The chemical problem at this site was how to cover a mostly helical surface of mixed character. Small alanines and bulky aromatics offered a nonpolar patch, while lysines, arginines and an aspartate around it needed either polar partners or continued access to water. The target was an endonuclease from Sutterellaceae, possibly a single domain of it, and the binder was a nanobody.

Target sequence: MSIYLNIELPYPNRILFPNGRAHWRARAKSAKAYRAAGFFYTSQAIGRGPKPKIPEEGKVGVRLTFYPPDHRSRDEDNQLAAMKSALDGVADALGINDKKFHILEPIFKEEVVKGGKVVVTLDFLPRTSKKAA

Starting nanobody: QVQLVESGGGLVQAGGSLRLSCAASGYNLDDYDVGWFRQAPGKEREGVAAMLPAIPEPLYADSVKGRFTISRDKGKNTVYLQMDSLKPEDTATYYCAALDDSDGSSGFAHWGQGTQVTVSS

All structures and binding outcomes here came from computation, and none from experiment. Residues are numbered sequentially along each chain, without an antibody numbering scheme. Every edit was made in the binder, and each trial was compared with the parent sequence, meaning the best design up to that point.

## Trial 1

S105→W + G107→W underperformed in silico. These CDR3 positions had made backbone hydrogen bonds to target R35 and D92, respectively. W107 packed against target F39 and D92, but W105 found no stable partner, and both bonds disappeared. The added bulk apparently did not repay their loss.

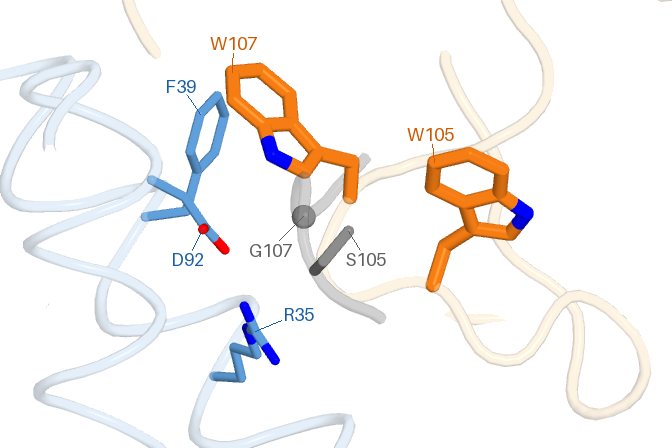
G107→W and S105→W near target R35, F39 and D92, with old side chains gray, new ones orange and target residues blue. The close-ups each come from a single predicted structure, whose polar contacts are dashed; some don't hold up in repeat predictions, and the text doesn't count them.

## Trial 2

G104→Q + F108→L was predicted to be harmless but brought no gain, so the parent sequence stayed. In CDR3, position 104 lost its backbone bond to target R35, and 108 lost its packing on target A36 and F39. Binder D33 and L99 picked up A36 and F39, perhaps compensating, although a few other contacts lapsed.

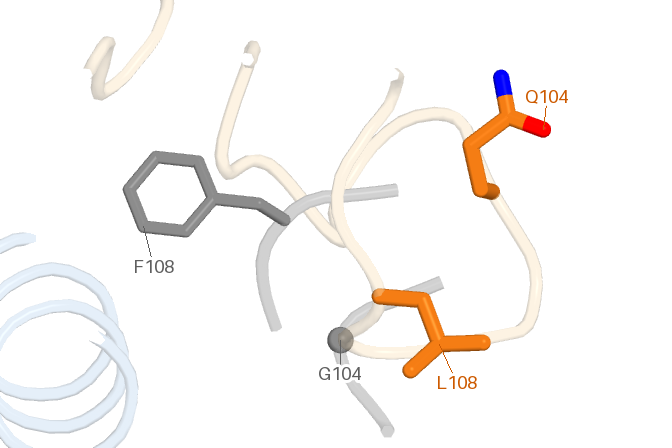
F108→L and G104→Q, with the old binder overlaid on the new pose and no target residue near enough to draw.

## Trial 3

With A50→L + L59→R + G107→A, computed binding went down sharply. No reliable pose emerged, so only the old contacts offered clues. In CDR2, A50 had rested on target F40, and L59 on target A37, F40 and Y41. Crowding that patch or putting a charge into it could have been costly.

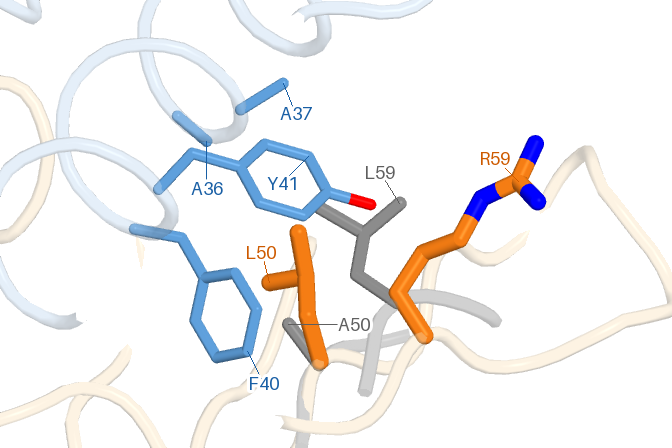
L59→R and A50→L beside target A36, A37, F40 and Y41.

## Trial 4

G104→Y + G107→A outperformed the parent sequence in silico, and both edits were kept. Y104 retained the backbone bond to target R35 and added packing on target K32, whose long hydrocarbon stem can support a ring. A107 gained contact with target F39. Both glycines thus gave way to nonpolar surface, though their separate contributions were unknown.

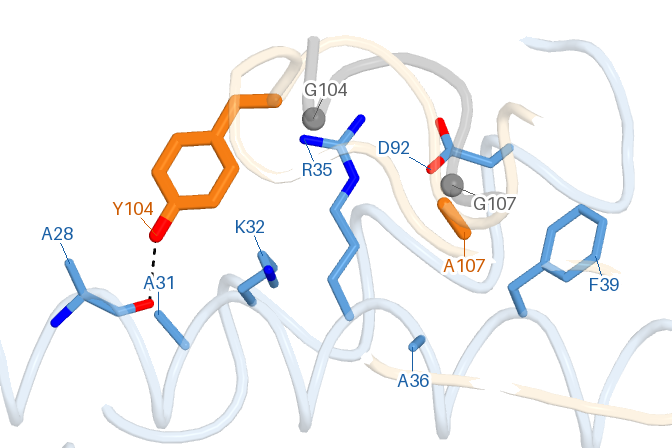
G107→A and G104→Y among target A28, A31, K32, R35, A36, F39 and D92.

## Trial 5

D100→G + S105→G + S106→R was predicted to be helpful and was carried forward. G100 grazed target K32, where the aspartate had had no lasting contact. G105 kept the backbone bond to target R35, and R106, like the serine, only brushed target R35 and D92. These contacts hardly explained the gain; a more accommodating CDR3 backbone was one possibility.

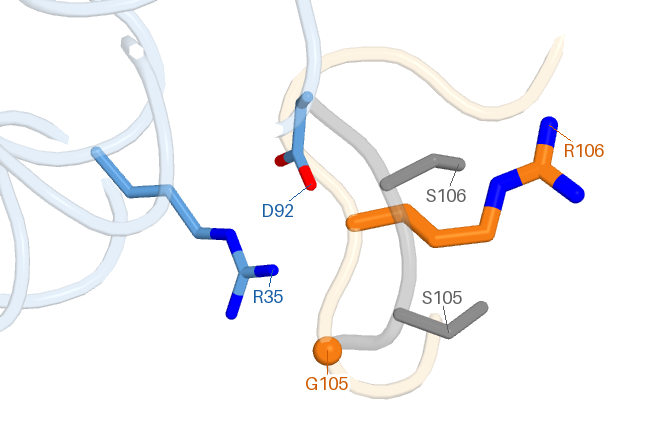
S105→G and S106→R near target R35 and D92.

## Trial 6

D31→Y + L59→F + F108→P was far inferior by the score and could not be placed with confidence. D31, in CDR1, had only skimmed target K29 and K32, whereas L59 and F108 had packed on the nonpolar patch. Proline removed a ring from target A36 and F39 and restricted the backbone, but any of the edits could have contributed.

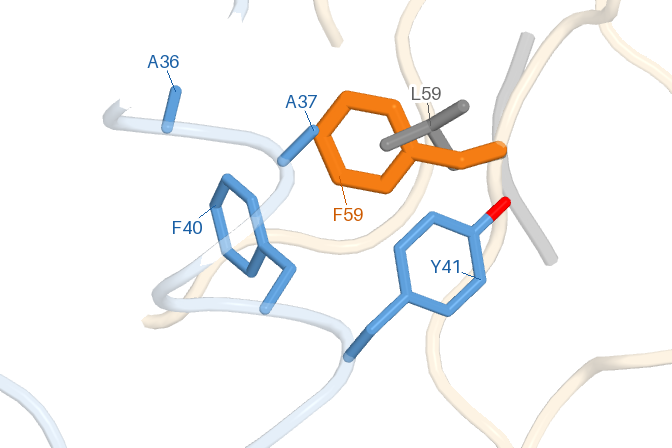
L59→F with target A36, A37, F40 and Y41.

## Trial 7

Computed binding went down steeply for L52→N + G100→I + G105→A + F108→M, leaving no trustworthy pose. L52, in CDR2, had covered target A33, A36 and A37, whose methyl groups offer an amide no hydrogen bonds. That mismatch was a plausible cause, as was replacing both recently added CDR3 glycines.

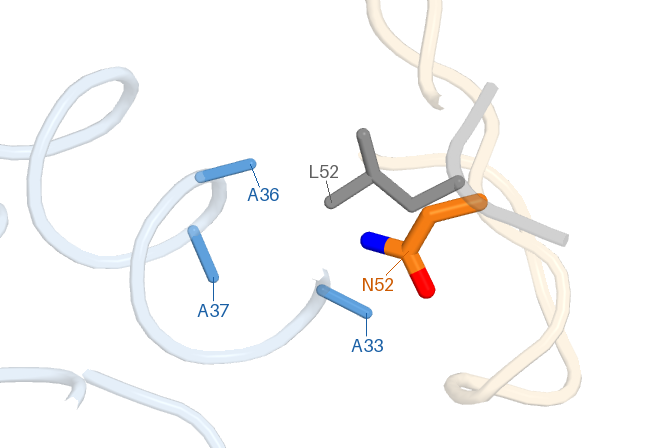
L52→N facing target A33, A36 and A37.

## Trial 8

L59→V + L99→E + A107→G + F108→H was predicted to be very harmful, and its pose was uncertain. All four old side chains had supplied packing: L59 around target F40, L99 on target K32, and A107 and F108 on target F39. Each became smaller or more polar, so the combination probably stripped away too much nonpolar contact.

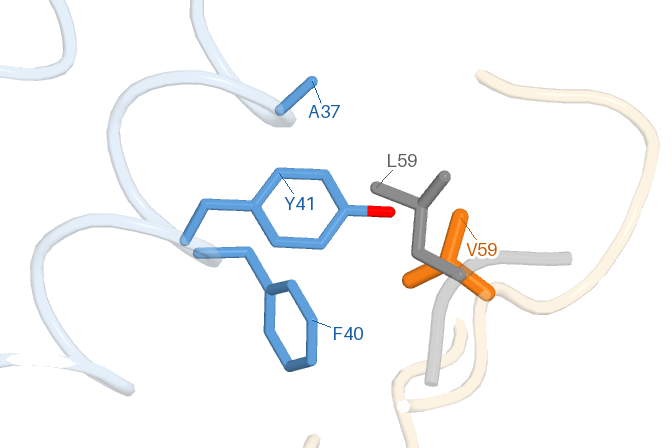
L59→V next to target A37, F40 and Y41.

## Trial 9

L59→Y + L99→E + F108→L underperformed badly in silico, with no dependable geometry. Glutamate might have paired with target K32, where L99 had packed and made a backbone bond, but nothing showed that it did. F108→L had been tolerated in trial 2, which cast more suspicion on the other two edits.

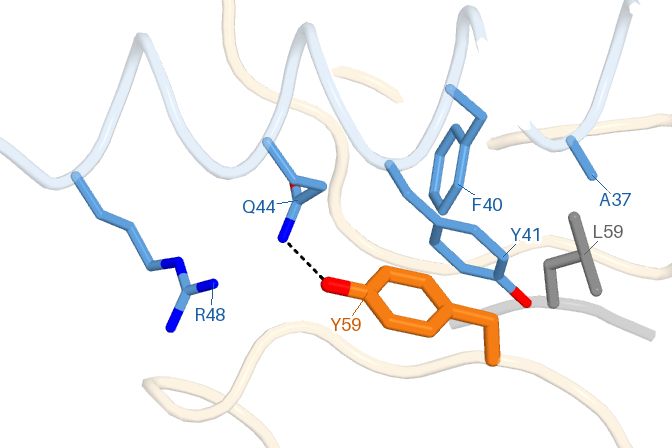
L59→Y near target A37, F40, Y41, Q44 and R48.

## Trial 10

L52→V + D101→Y was much inferior by the score. The shorter V52 still reached target A33 but lost A36 and A37. In CDR3, D101's salt bridges to target K29 and K32 gave way to a glancing tyrosine contact with K32. A new backbone bond from binder G100 to that lysine evidently fell short of compensating.

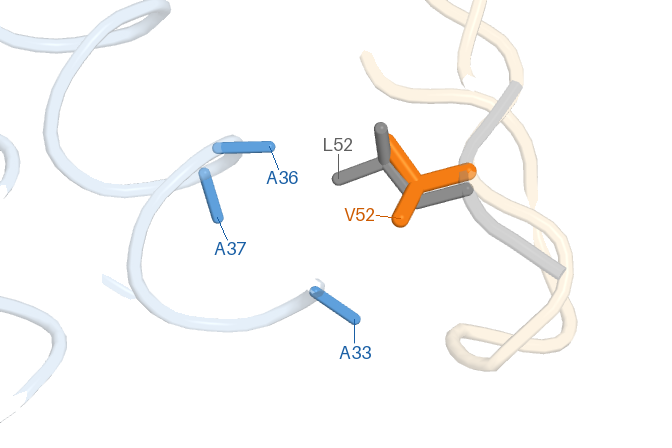
L52→V alongside target A33, A36 and A37.

## Trial 11

Computed binding went up with P53→L + I55→F + L99→T + D101→P, which became the parent sequence. In CDR2, I55 had touched only target A33, whereas F55 spread across target P10, A33, Y34 and A37, a good setting for an aromatic ring. L53 gained packing on target K29, and binder A54 reached target S30.

T99 still packed on target K32, though without the old backbone bond. P101 gave up both salt bridges, while binder G100 and D103 gained backbone bonds to K32. The salt bridges were therefore dispensable in this combination, and the broader CDR2 packing was a likely, though unisolated, source of improvement.

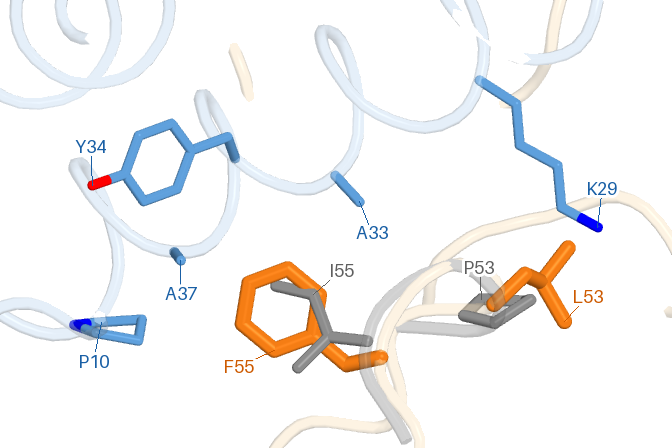
I55→F and P53→L with target P10, K29, A33, Y34 and A37.

## Trial 12

L52→V + A54→L + D103→Q + A107→N was predicted to be harmful. Valine again lost target A36 and A37, although L54 added contact with target A33. Q103 dropped the backbone bond to target K32. N107 bonded to the backbone of target R35 and packed on R35 and A36, but left F39 and D92. Binder G105 also lost its bond to R35, so the losses seemed to outweigh the gains.

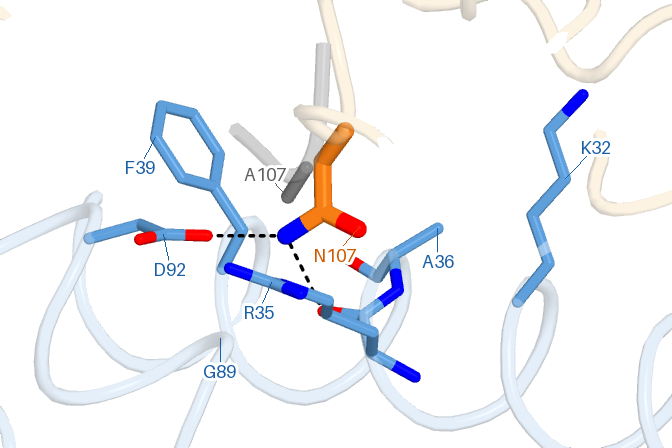
A107→N among target K32, R35, A36, F39, G89 and D92.

## Trial 13

L53→F + A54→R + D103→N + F108→R sent computed binding far down, and no credible pose resulted. A54 had sat against target K29 and S30, and F108 against target A36 and F39. Arginines there risked repulsion beside a lysine and buried charge on the nonpolar patch, though neither effect was isolated.

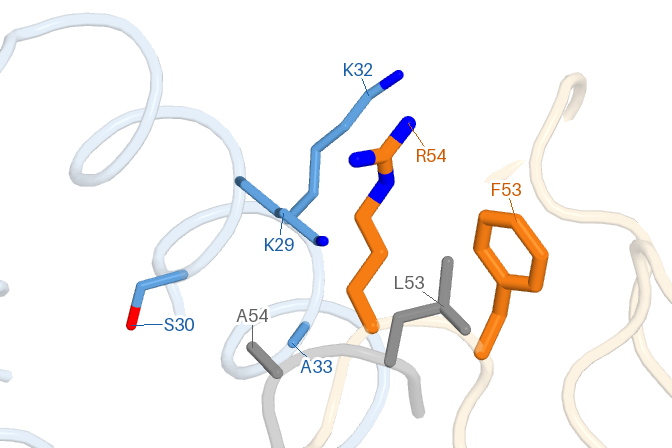
A54→R and L53→F near target K29, S30, K32 and A33.

## Trial 14

F55→V + P101→Y was inferior by the score. V55 merely grazed target A33, abandoning P10, Y34 and A37, while Y101 touched target K32 as faintly as proline had. Binder L53, A54 and D103 also lost contacts. This supported a role for the ring at 55, although proline may have helped shape CDR3.

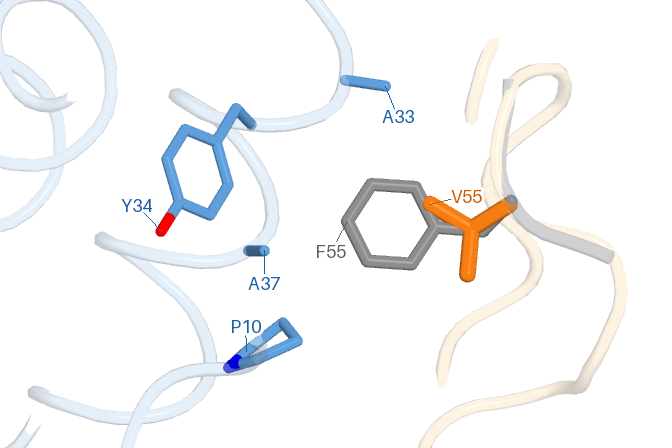
F55→V opposite target P10, A33, Y34 and A37.

## Trial 15

L53→K + L59→Y + A107→E was predicted to be severely harmful, and the binder adopted a different pose. K53 lost the packing on target K29. Y59 kept leucine's partners, added target A36 and hydrogen-bonded to target Y41. E107 left target R35, F39 and D92 for I46, G47 and a salt bridge with K51. Like charges near K29 and D92 may have disfavored the original arrangement, and the attractive new contacts did not rescue the design.

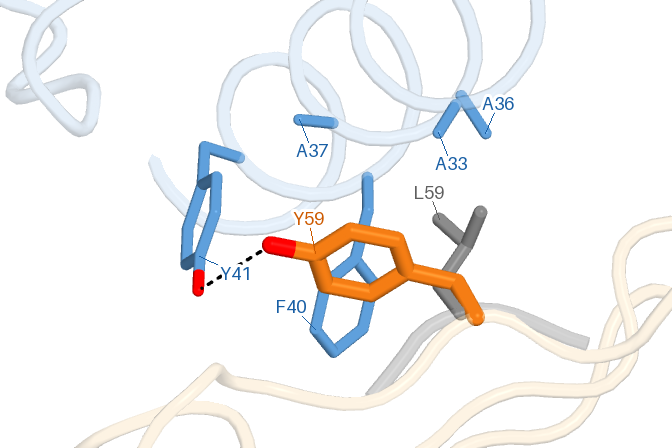
L59→Y with target A33, A36, A37, F40 and Y41, the old binder overlaid on the new pose.

## Trial 16

G105→D + A107→W underperformed by a wide margin in silico. W107 packed on target R35, A36, F39 and D92 and hydrogen-bonded to D92. However, D105 lost the backbone bond to target R35, and binder D103 lost its bond to target K32. As in trial 1, extra tryptophan packing came with lost backbone bonds, suggesting a disturbed loop.

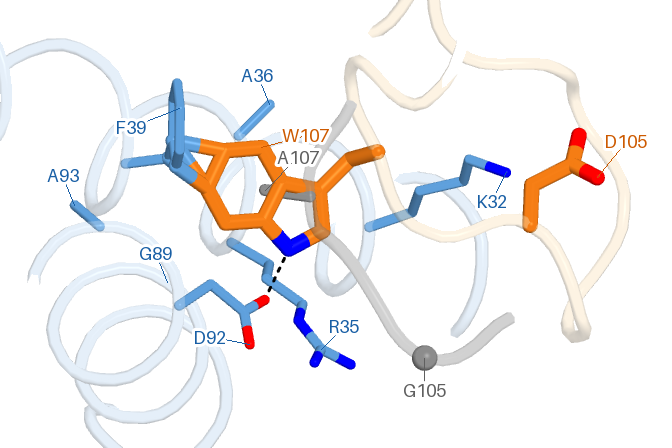
A107→W and G105→D among target K32, R35, A36, F39, G89, D92 and A93.

## Trial 17

For L59→Y + A107→K, computed binding went down heavily and the pose was unresolved. Lysine might have paired with target D92, but it also brought a long, charged chain to where alanine had packed on target R35 and F39. Tyrosine enlarged the residue facing target F40 and Y41. Either edit could have spoiled the fit.

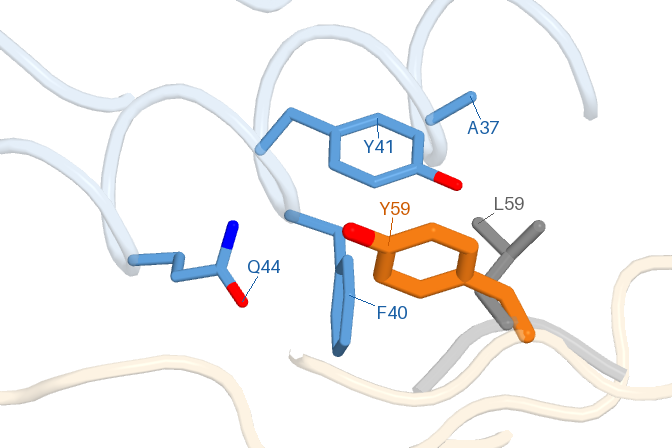
L59→Y near target A37, F40, Y41 and Q44, the variant overlaid on the earlier design's pose.

## Trial 18

D33→N + L53→R + T99→G + R106→S left computed binding about level and was not adopted. N33, in CDR1, gained packing on target A36, and S106 gained a backbone bond to target K32. R53 still packed on target K29 but brought like charges together, G99 nearly lost touch with K32, and binder E44 lost its salt bridge to target K51. Gains and losses appeared to cancel.

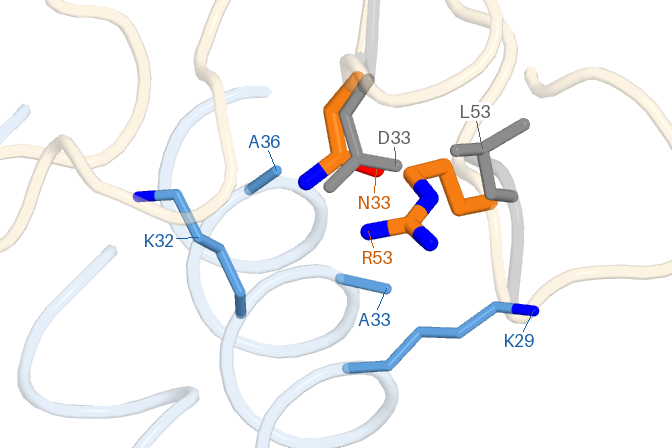
D33→N and L53→R near target K29, K32, A33 and A36.

## What this target wants

The best design came from trial 11. It carried P53→L + I55→F + L99→T + D100→G + D101→P + G104→Y + S105→G + S106→R + G107→A, had a confidently modelled interface and was far superior to the start by the score.

Final nanobody: QVQLVESGGGLVQAGGSLRLSCAASGYNLDDYDVGWFRQAPGKEREGVAAMLLAFPEPLYADSVKGRFTISRDKGKNTVYLQMDSLKPEDTATYYCAATGPSDYGRAFAHWGQGTQVTVSS

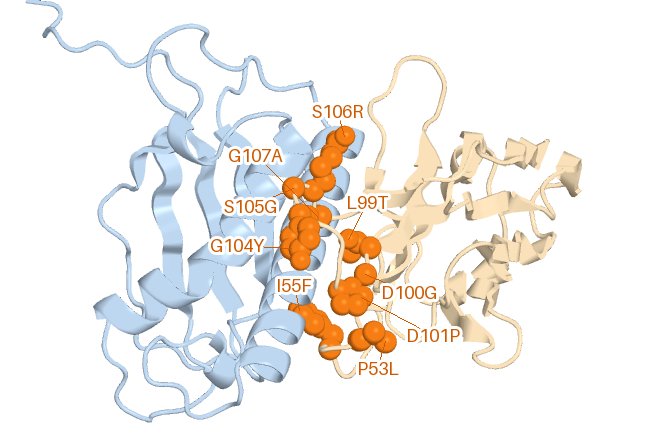
The whole final complex, target pale blue and binder pale orange, with side chains that differ from the start as orange spheres.

The predictions favored nonpolar coverage of the helical face. In CDR2, that meant leucine at 52 across the target's alanines, phenylalanine at 55 reaching target P10 and Y34, and A50 and L59 against target F40. Every design that replaced L52 or L59 did worse, though always with other edits present. The framework also contributed: binder F37 and W111 packed on target F39, while binder E44 and D62 formed salt bridges with target K51 and R48.

In CDR3, the predictions favored small residues and backbone hydrogen bonds: binder G100 and D103 to target K32, G105 to R35, and A107 to D92. A107 and F108 also covered target F39, although leucine at 108 was tolerated once. Binder Y104 arrived in a successful pair but was not among the final contacts, so its role remained uncertain.

The modelled results argued against shortening binder 52 or 55, replacing L59, putting bulk or charge at 105 and 107, and trading the loop's backbone bonds for more side-chain contact.